# Designing a minibinder against 6-phosphogluconate dehydrogenase

The target is 6-phosphogluconate dehydrogenase from Actinomycetes.

Target sequence: MSTMNMHIGLIGLGKMGASMRTRLRENGVEVTGYDRNADVTDVATLQDLVDALPSPKAVWVMVPSGAITKAVITEVGELLGTGDLVIDGGNSRFSDDFVHAALLAEKGIDYIDAGVSGGV

Starting binder sequence: SEEERLKRRLREIEAETERLIREIESEEIRHRLRILRAFVRAALEFEDPEQLKVKVDFFAAILADLVERERERRR

The two are predicted to dock like this:
């Protein structure tokens, strides 16, 4: 593609997230990853992750669904702004998606829940 | 094999994403399709069927959402 560089944030560097970071980089995508585990993280804080990204910022959340995902969405929503995008890979329940989307919408942040539910 | 079937599904998603990138009128949706394309291409390098299945389901849902957003914008 003619886009020179894509630079995205990836939150959650467990086995799947870390593997995805590697594959994205091998495909020419610049990735800054954040995880609480210092052994795998690219940056020390979520603020550092957001600061590293060009606007409009795109952040992909790959942490376990439920309370962890909600906590991450809340925190990243405080750091992102209008026009930014959060993609939630945590397979959240529909009712949680509605809450996540509403929280982010207050700040002009778009939310895509990529959990199982494709159209029929 | 299951791996082969799932990679075939990922390649189908990639092909449809590529087509839509050329055809979609909205630059916002096109940008998101380009992000999706990058993720699908990276996922094709996985070999574990469990990881591949999760990614197929995940990317199919994103693609369907983006297609639906384009339909709504045209109304």
């Amino acid at each position: 593609m003619s886009t020179m560089n894509m630079h995205i944030g990836l939150i959650g560097l467990g086995k799947m997230g870390a593997s995805m970071r590697t594959r994205l980089r091998e495909n020419g995508v610049e990735v800054t990853g954040y995880d609480r585990n210092a052994d795998v993280t690219d940056v020390a804080t979520l603020q550092d992750l957001v600061d590293a990204l060009p606007s409009p910022k795109a952040v992909w959340v790959m942490v376990p669904s439920g309370a962890i995902t909600k906590a991450v969405i809340t925190e990243v929503g405080e750091l992102l702004g209008t026009g930014d995008l959060v993609i939630d890979g945590g397979n959240s329940r529909f009712s949680d998606d509605f809450v996540h989307a509403a929280l982010l919408a207050e700040k002009g942040i778009d939310y895509i829940d990529a959990g199982v539910s494709g159209g029929v | 094999s299951e791996e082969e079937r799932l990679k075939r599904r990922l390649r189908e998603i990639e092909a449809e994403t590529e087509r839509l990138i050329r055809e979609i009128e909205s630059e916002e949706i096109r940008h998101r399709l380009r992000i999706l394309r990058a993720f699908v291409r990276a996922a094709l390098e996985f070999e574990d069927p469990e990881q591949l299945k999760v990614k197929v389901d995940f990317f199919a849902a994103i693609l369907a959402d983006l297609v639906e957003r384009e339909r709504e914008r045209r109304r």

Every structure and binding effect described here is a computer prediction, not a measurement.

## Round 1: Q51L

The starting design is the first template, the running best against which substitutions are compared. Its Q51, in helix 3, only grazes the target's K15 and M16.

With leucine there, predicted binding is stronger, and Q51L enters the template. L51 rests against the target's M16, probably because a nonpolar side chain suits methionine better than an amide does. Elsewhere, binder F39 gains contact with target L10, while binder K55 leaves target M20.

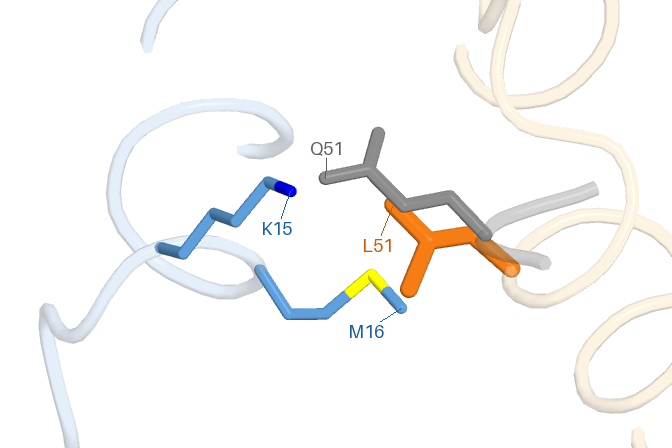
Q51L beside target K15 and M16, with the old side chain in gray, the new one in orange and target residues in blue. In every panel, a dashed line is a polar contact in that particular model; the text follows the consensus of the predictions, so the two can differ.

## Round 2: A38L and F46Y

Binder A38, in helix 2, lightly brushes the target's M6, L24 and V29. Binder F46, in the following loop, lies against target M16, S19, M20 and R23.

Predicted binding is far weaker, and both substitutions are dropped. The complex cannot be modelled reliably, so there are no new contacts to interpret. Leucine's shape or tyrosine's hydroxyl may fit poorly, but their effects cannot be separated.

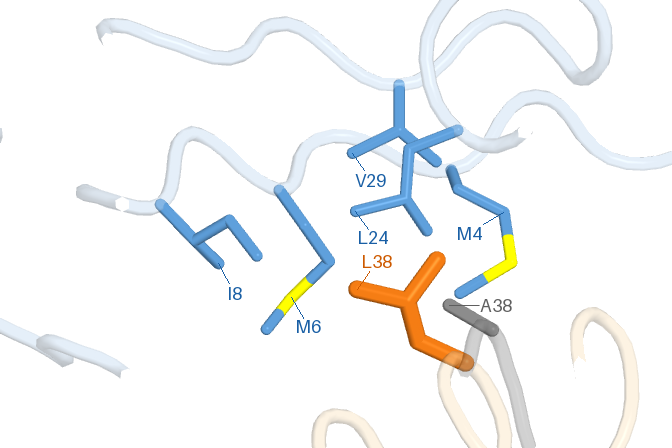
A38L with target M6, I8, L24 and V29.

## Round 3: E45Q

The binder's E45, in helix 2, leans on target R23 and sits near the similarly charged target E26.

The amide gives weaker predicted binding, so E45 stays. Q45 keeps the R23 contact and hydrogen-bonds to target N27. Losing the attraction to positive R23 may outweigh the relief from E26 in this template, though the contacts do not settle it.

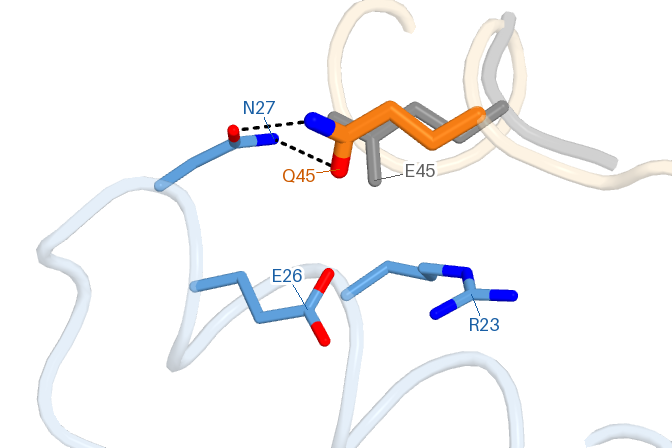
E45Q near target R23, E26 and N27.

## Round 4: F58Q

In helix 3, binder F58 presses its ring against the target's W60, I87, D88, G89 and A114.

Predicted binding becomes far stronger, and F58Q is carried forward. Q58 still touches target A114 and forms a hydrogen bond to the backbone of target G89. That backbone likely needs a polar partner, which a phenyl ring cannot supply. A site with hydrophobic neighbors can still favor a polar side chain.

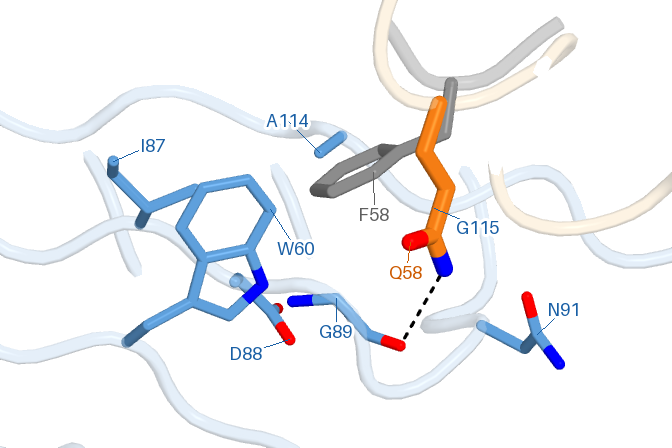
F58Q among target W60, I87, D88, G89 and A114.

## Round 5: I35V

Binder I35, in helix 2, contacts the target's M6.

Shortening it makes predicted binding weaker, and the template keeps isoleucine. V35 touches both M6 and I8 of the target, so the contacts offer no clear explanation.

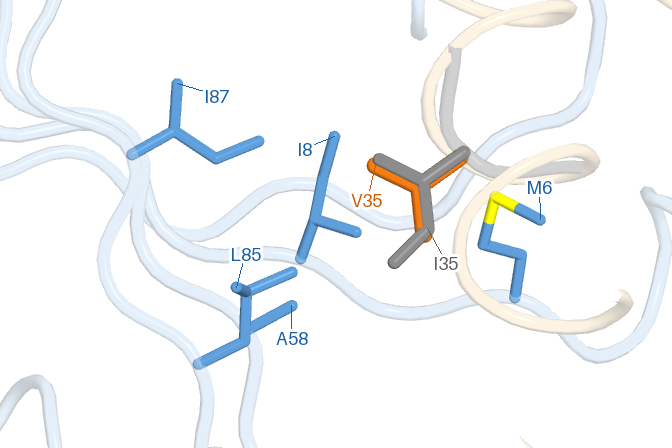
I35V with target M6, I8, A58 and L85.

## Round 6: E45Q and K55M

Binder E45 rests on target R23. Binder K55, in helix 3, now lies along target M16 and M20.

Together the substitutions yield stronger predicted binding, and both are kept. Q45 retains R23 and hydrogen-bonds to target N27, while M55 touches target M16. Binder Q58, I62 and D65 also gain contacts with target G89, I87 and I112, respectively, and binder F46 loses target M16.

Removing a charge from beside the methionines plausibly helps. E45Q alone weakened predicted binding in round 3, but the template has since changed, so K55M cannot be given sole credit.

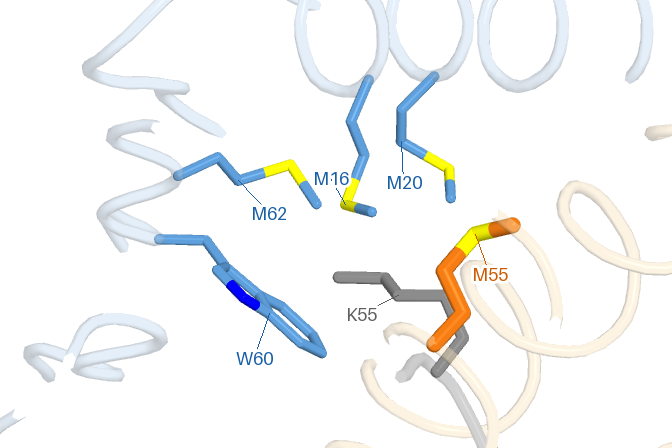
K55M near target M16, M20, W60 and M62.

## Round 7: R32H, F46L and I62V

Binder R32, in helix 2, touches target L85 and makes a salt bridge with target D110. Binder F46 covers target S19, M20 and R23, and binder I62, in helix 3, meets target W60, I87, I112 and A114.

Predicted binding is stronger, and all three join the template. H32 keeps L85 and hydrogen-bonds to D110, L46 touches M20, and V62 retains W60 and I112. Binder A38 and A43 now reach target M6 and M20, respectively, and binder Q45 adds a backbone hydrogen bond with target R23. The smaller side chains may let the helices settle closer, although no single substitution is isolated.

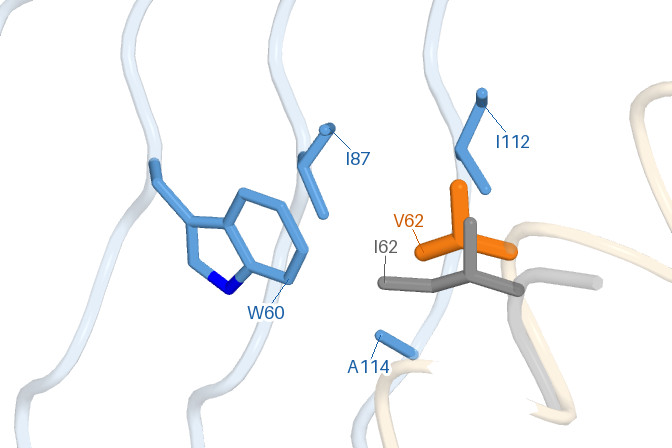
I62V beside target W60, I87, I112 and A114.

## Round 8: H31D and Q45D

Binder H31, in helix 2, makes only glancing contact with target P56. Binder Q45 lies against target R23 and has hydrogen bonds with it and with target N27.

Predicted binding is essentially unchanged, and neither substitution is adopted. D31 has no consistent partner on the target. D45 keeps the R23 contact and N27 bond, but lacks the backbone bond and brings negative charge near target E26. Attraction to R23 may offset that repulsion.

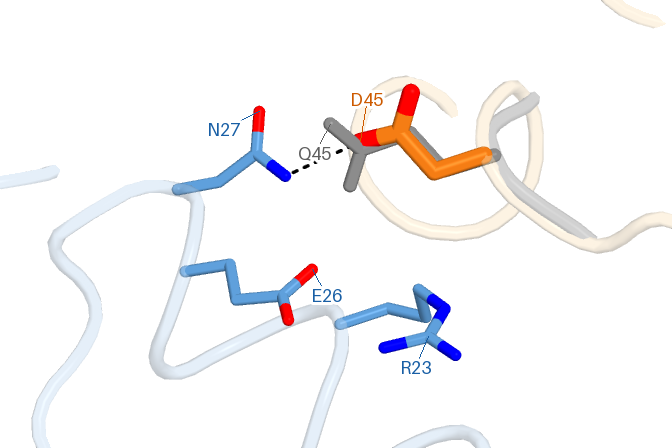
Q45D with target R23, E26 and N27.

## Round 9: F39L, L46I and D65E

Binder F39, in helix 2, nestles among target I8, L10, M20, L24, W60 and M62. Binder L46 touches target M20, and binder D65, in helix 3, touches target I112.

This combination leaves predicted binding weaker and is discarded. The binder shifts on the target. L39 contacts target L24, V29 and W60, I46 moves to target R23, and E65 stays against I112. Binder A42 trades target R23 and L24 for N27, and binder A43 loses M20. Leucine may be too small for the hollow that phenylalanine fills, but the other substitutions could contribute.

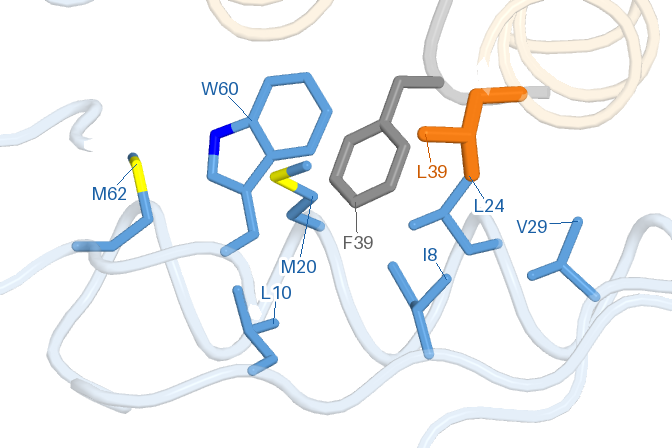
F39L among target I8, L10, M20, L24, V29, W60 and M62.

## Round 10: A38I

The binder's A38 now sits against target M6.

Isoleucine makes little difference to predicted binding, so alanine remains. I38 reaches target I8 and V29 as well as M6, without evident benefit. Because this larger side chain is tolerated here, bulk at position 38 is an unconvincing explanation by itself for round 2.

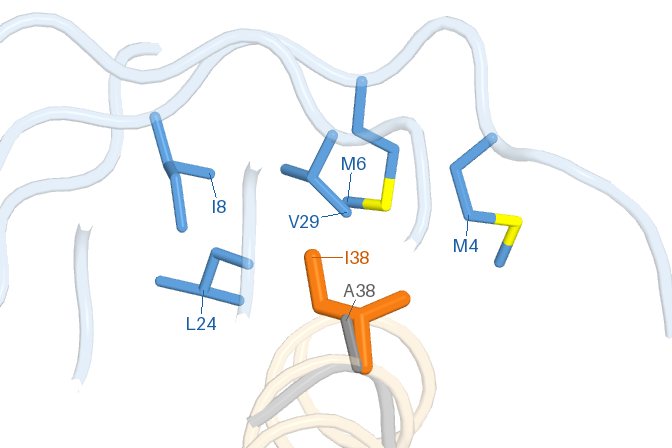
A38I with target M6, I8, L24 and V29.

## Round 11: I35V

In the current template, binder I35 touches target M6 and I8.

This time predicted binding holds about steady, and I35 is retained. V35 contacts target A58 and L85 instead. Binder H31 and H32 gain close contact with target P56 and D110, respectively, while binder A38 loses M6 and Q45 loses its backbone bond. These changes may balance out. Comparison with round 5 suggests that a substitution's effect depends on the surrounding design.

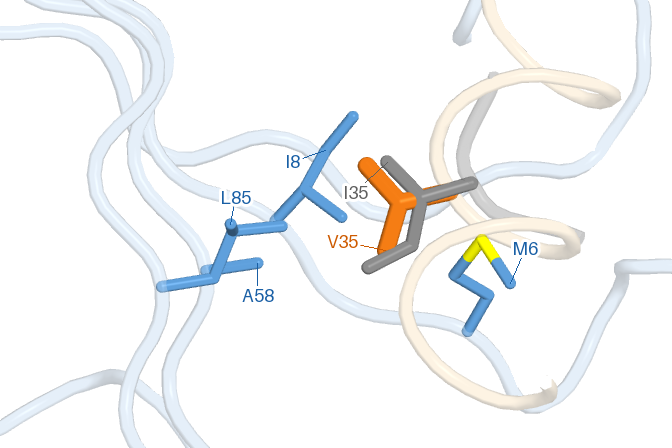
I35V near target M6, I8, A58 and L85.

## Round 12: L51E

Binder L51 now lies against both K15 and M16 of the target.

There is no appreciable change in predicted binding, and leucine stays. E51 preserves both contacts and adds a salt bridge to K15, while binder Q45 loses its backbone bond. The charge pairing may only repay the cost of drawing glutamate out of water.

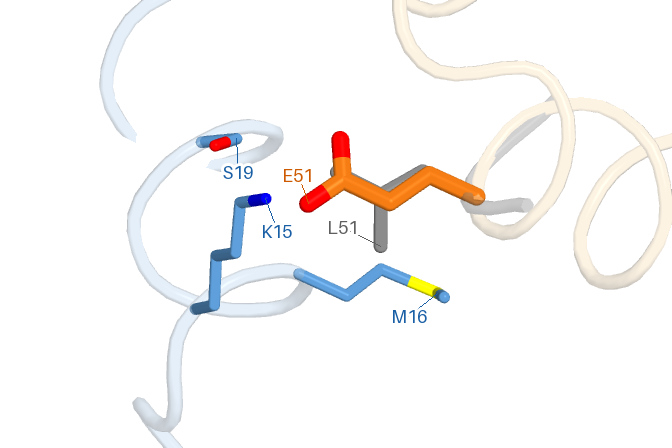
L51E beside target K15, M16 and S19.

## Round 13: L51F

Phenylalanine now replaces binder L51, with its contacts to target K15 and M16.

Predicted binding again stays level, leaving the template as it is. F51 keeps both contacts and extends to target S19, which binder L46 also reaches, but binder D48 loses its salt bridge to K15. Leucine, glutamate and phenylalanine all touch M16, which may be what matters here, though it is unclear why the original glutamine hardly did.

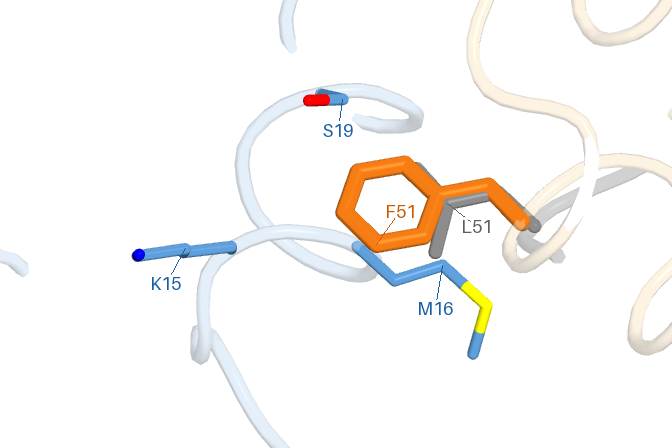
L51F beside target K15, M16 and S19.

## Round 14: Q45K and A61L

Binder Q45 engages target R23 and N27, and binder A61, in helix 3, touches target A114.

The pair has about the same predicted binding as the template and is not kept. K45 contacts R23 and N27, preserving the N27 hydrogen bond, and binder R41 gains a backbone hydrogen bond with N27. L61 finds no partner beyond A114. With both R23 and E26 nearby on the target, position 45 may accommodate either charge in this template.

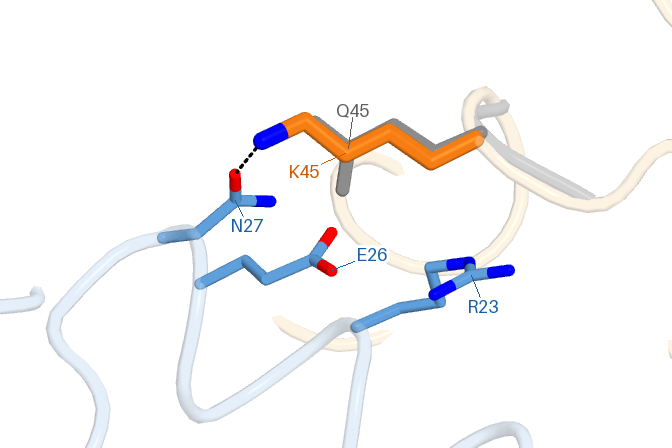
Q45K with target R23, E26 and N27.

## Round 15: M55Y, V62L and R69A

All three positions lie in binder helix 3. M55 contacts target M16, M20 and M62, and V62 contacts target W60 and I112. R69 forms a salt bridge with target D110 and a hydrogen bond to the backbone of target Y111.

Weaker predicted binding follows, and the set is dropped. Y55 keeps the methionine contacts and hydrogen-bonds to the M16 backbone, and L62 keeps valine's partners. A69 no longer reliably reaches the target, and binder H32 loses its hydrogen bond to D110. Leaving D110 without these polar partners is a plausible cause, though the larger residues at 55 and 62 may share responsibility.

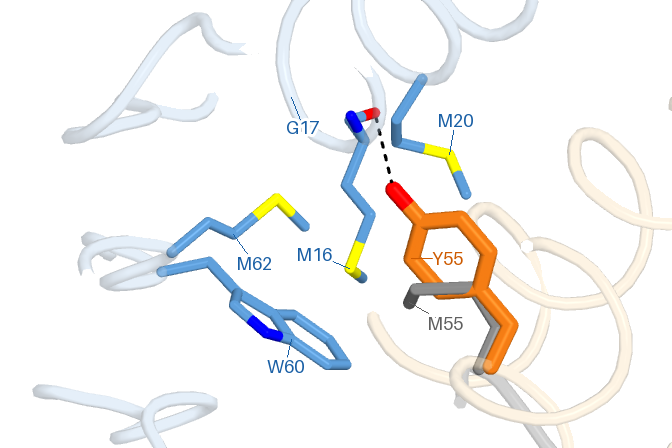
M55Y near target M16, G17, M20, W60 and M62.

## Round 16: D48S

Binder D48, in the loop before helix 3, forms a salt bridge with target K15.

Serine leaves predicted binding much the same, and D48 stays. S48 makes no lasting target contact, so the bridge seems to contribute little, as is common for charge pairs exposed to water.

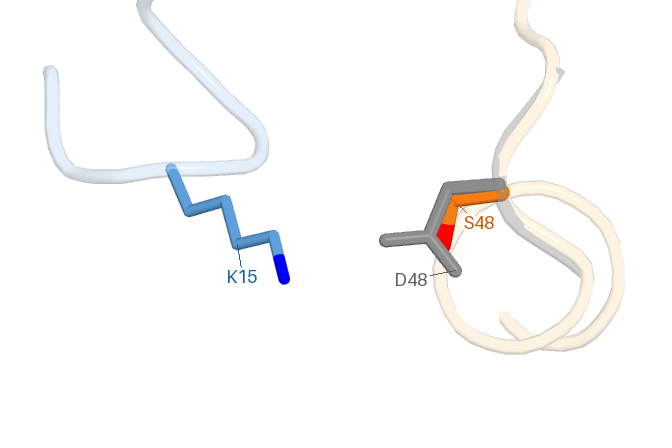
D48S beside target K15.

## The final design

The best design overall is the template from round 7, carrying R32H, E45Q, F46L, Q51L, K55M, F58Q and I62V. Its predicted binding is far stronger than the starting design's, and its interface is modelled with confidence.

Final binder sequence: SEEERLKRRLREIEAETERLIREIESEEIRHHLRILRAFVRAALQLEDPELLKVMVDQFAAVLADLVERERERRR

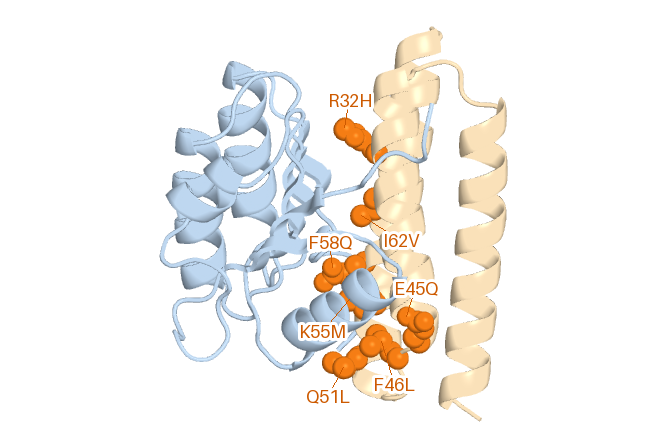
The final complex, with the target in pale blue, the binder in pale orange and side chains that differ from the start as orange spheres.

## What this target wants from a binder

The predictions favor a hydrophobic center, with binder F39 filling the hollow around target I8, L10, M20, L24, W60 and M62. Moderately sized nonpolar binder residues surround it: I35 against target M6 and I8, L46 and M55 against the target's methionine-bearing helix, and V62 against target W60 and I112. Binder position 51 appears to need a side chain that reaches target M16, and leucine suffices.

The clearest polar preference is glutamine over phenylalanine at binder position 58, where it bonds to the target's G89 backbone and, in the final model, to W60. Binder H32 and R69 provide partners for target D110, although they were only changed alongside other positions. Binder position 45 accepts several polar residues that bond to target N27.

The predictions argue against pairing A38L with F46Y, and advise caution in shrinking binder F39 or removing R69, each tested only in combination. Extra bulk at binder positions 38 and 51, or another salt bridge to target K15, brings no predicted gain.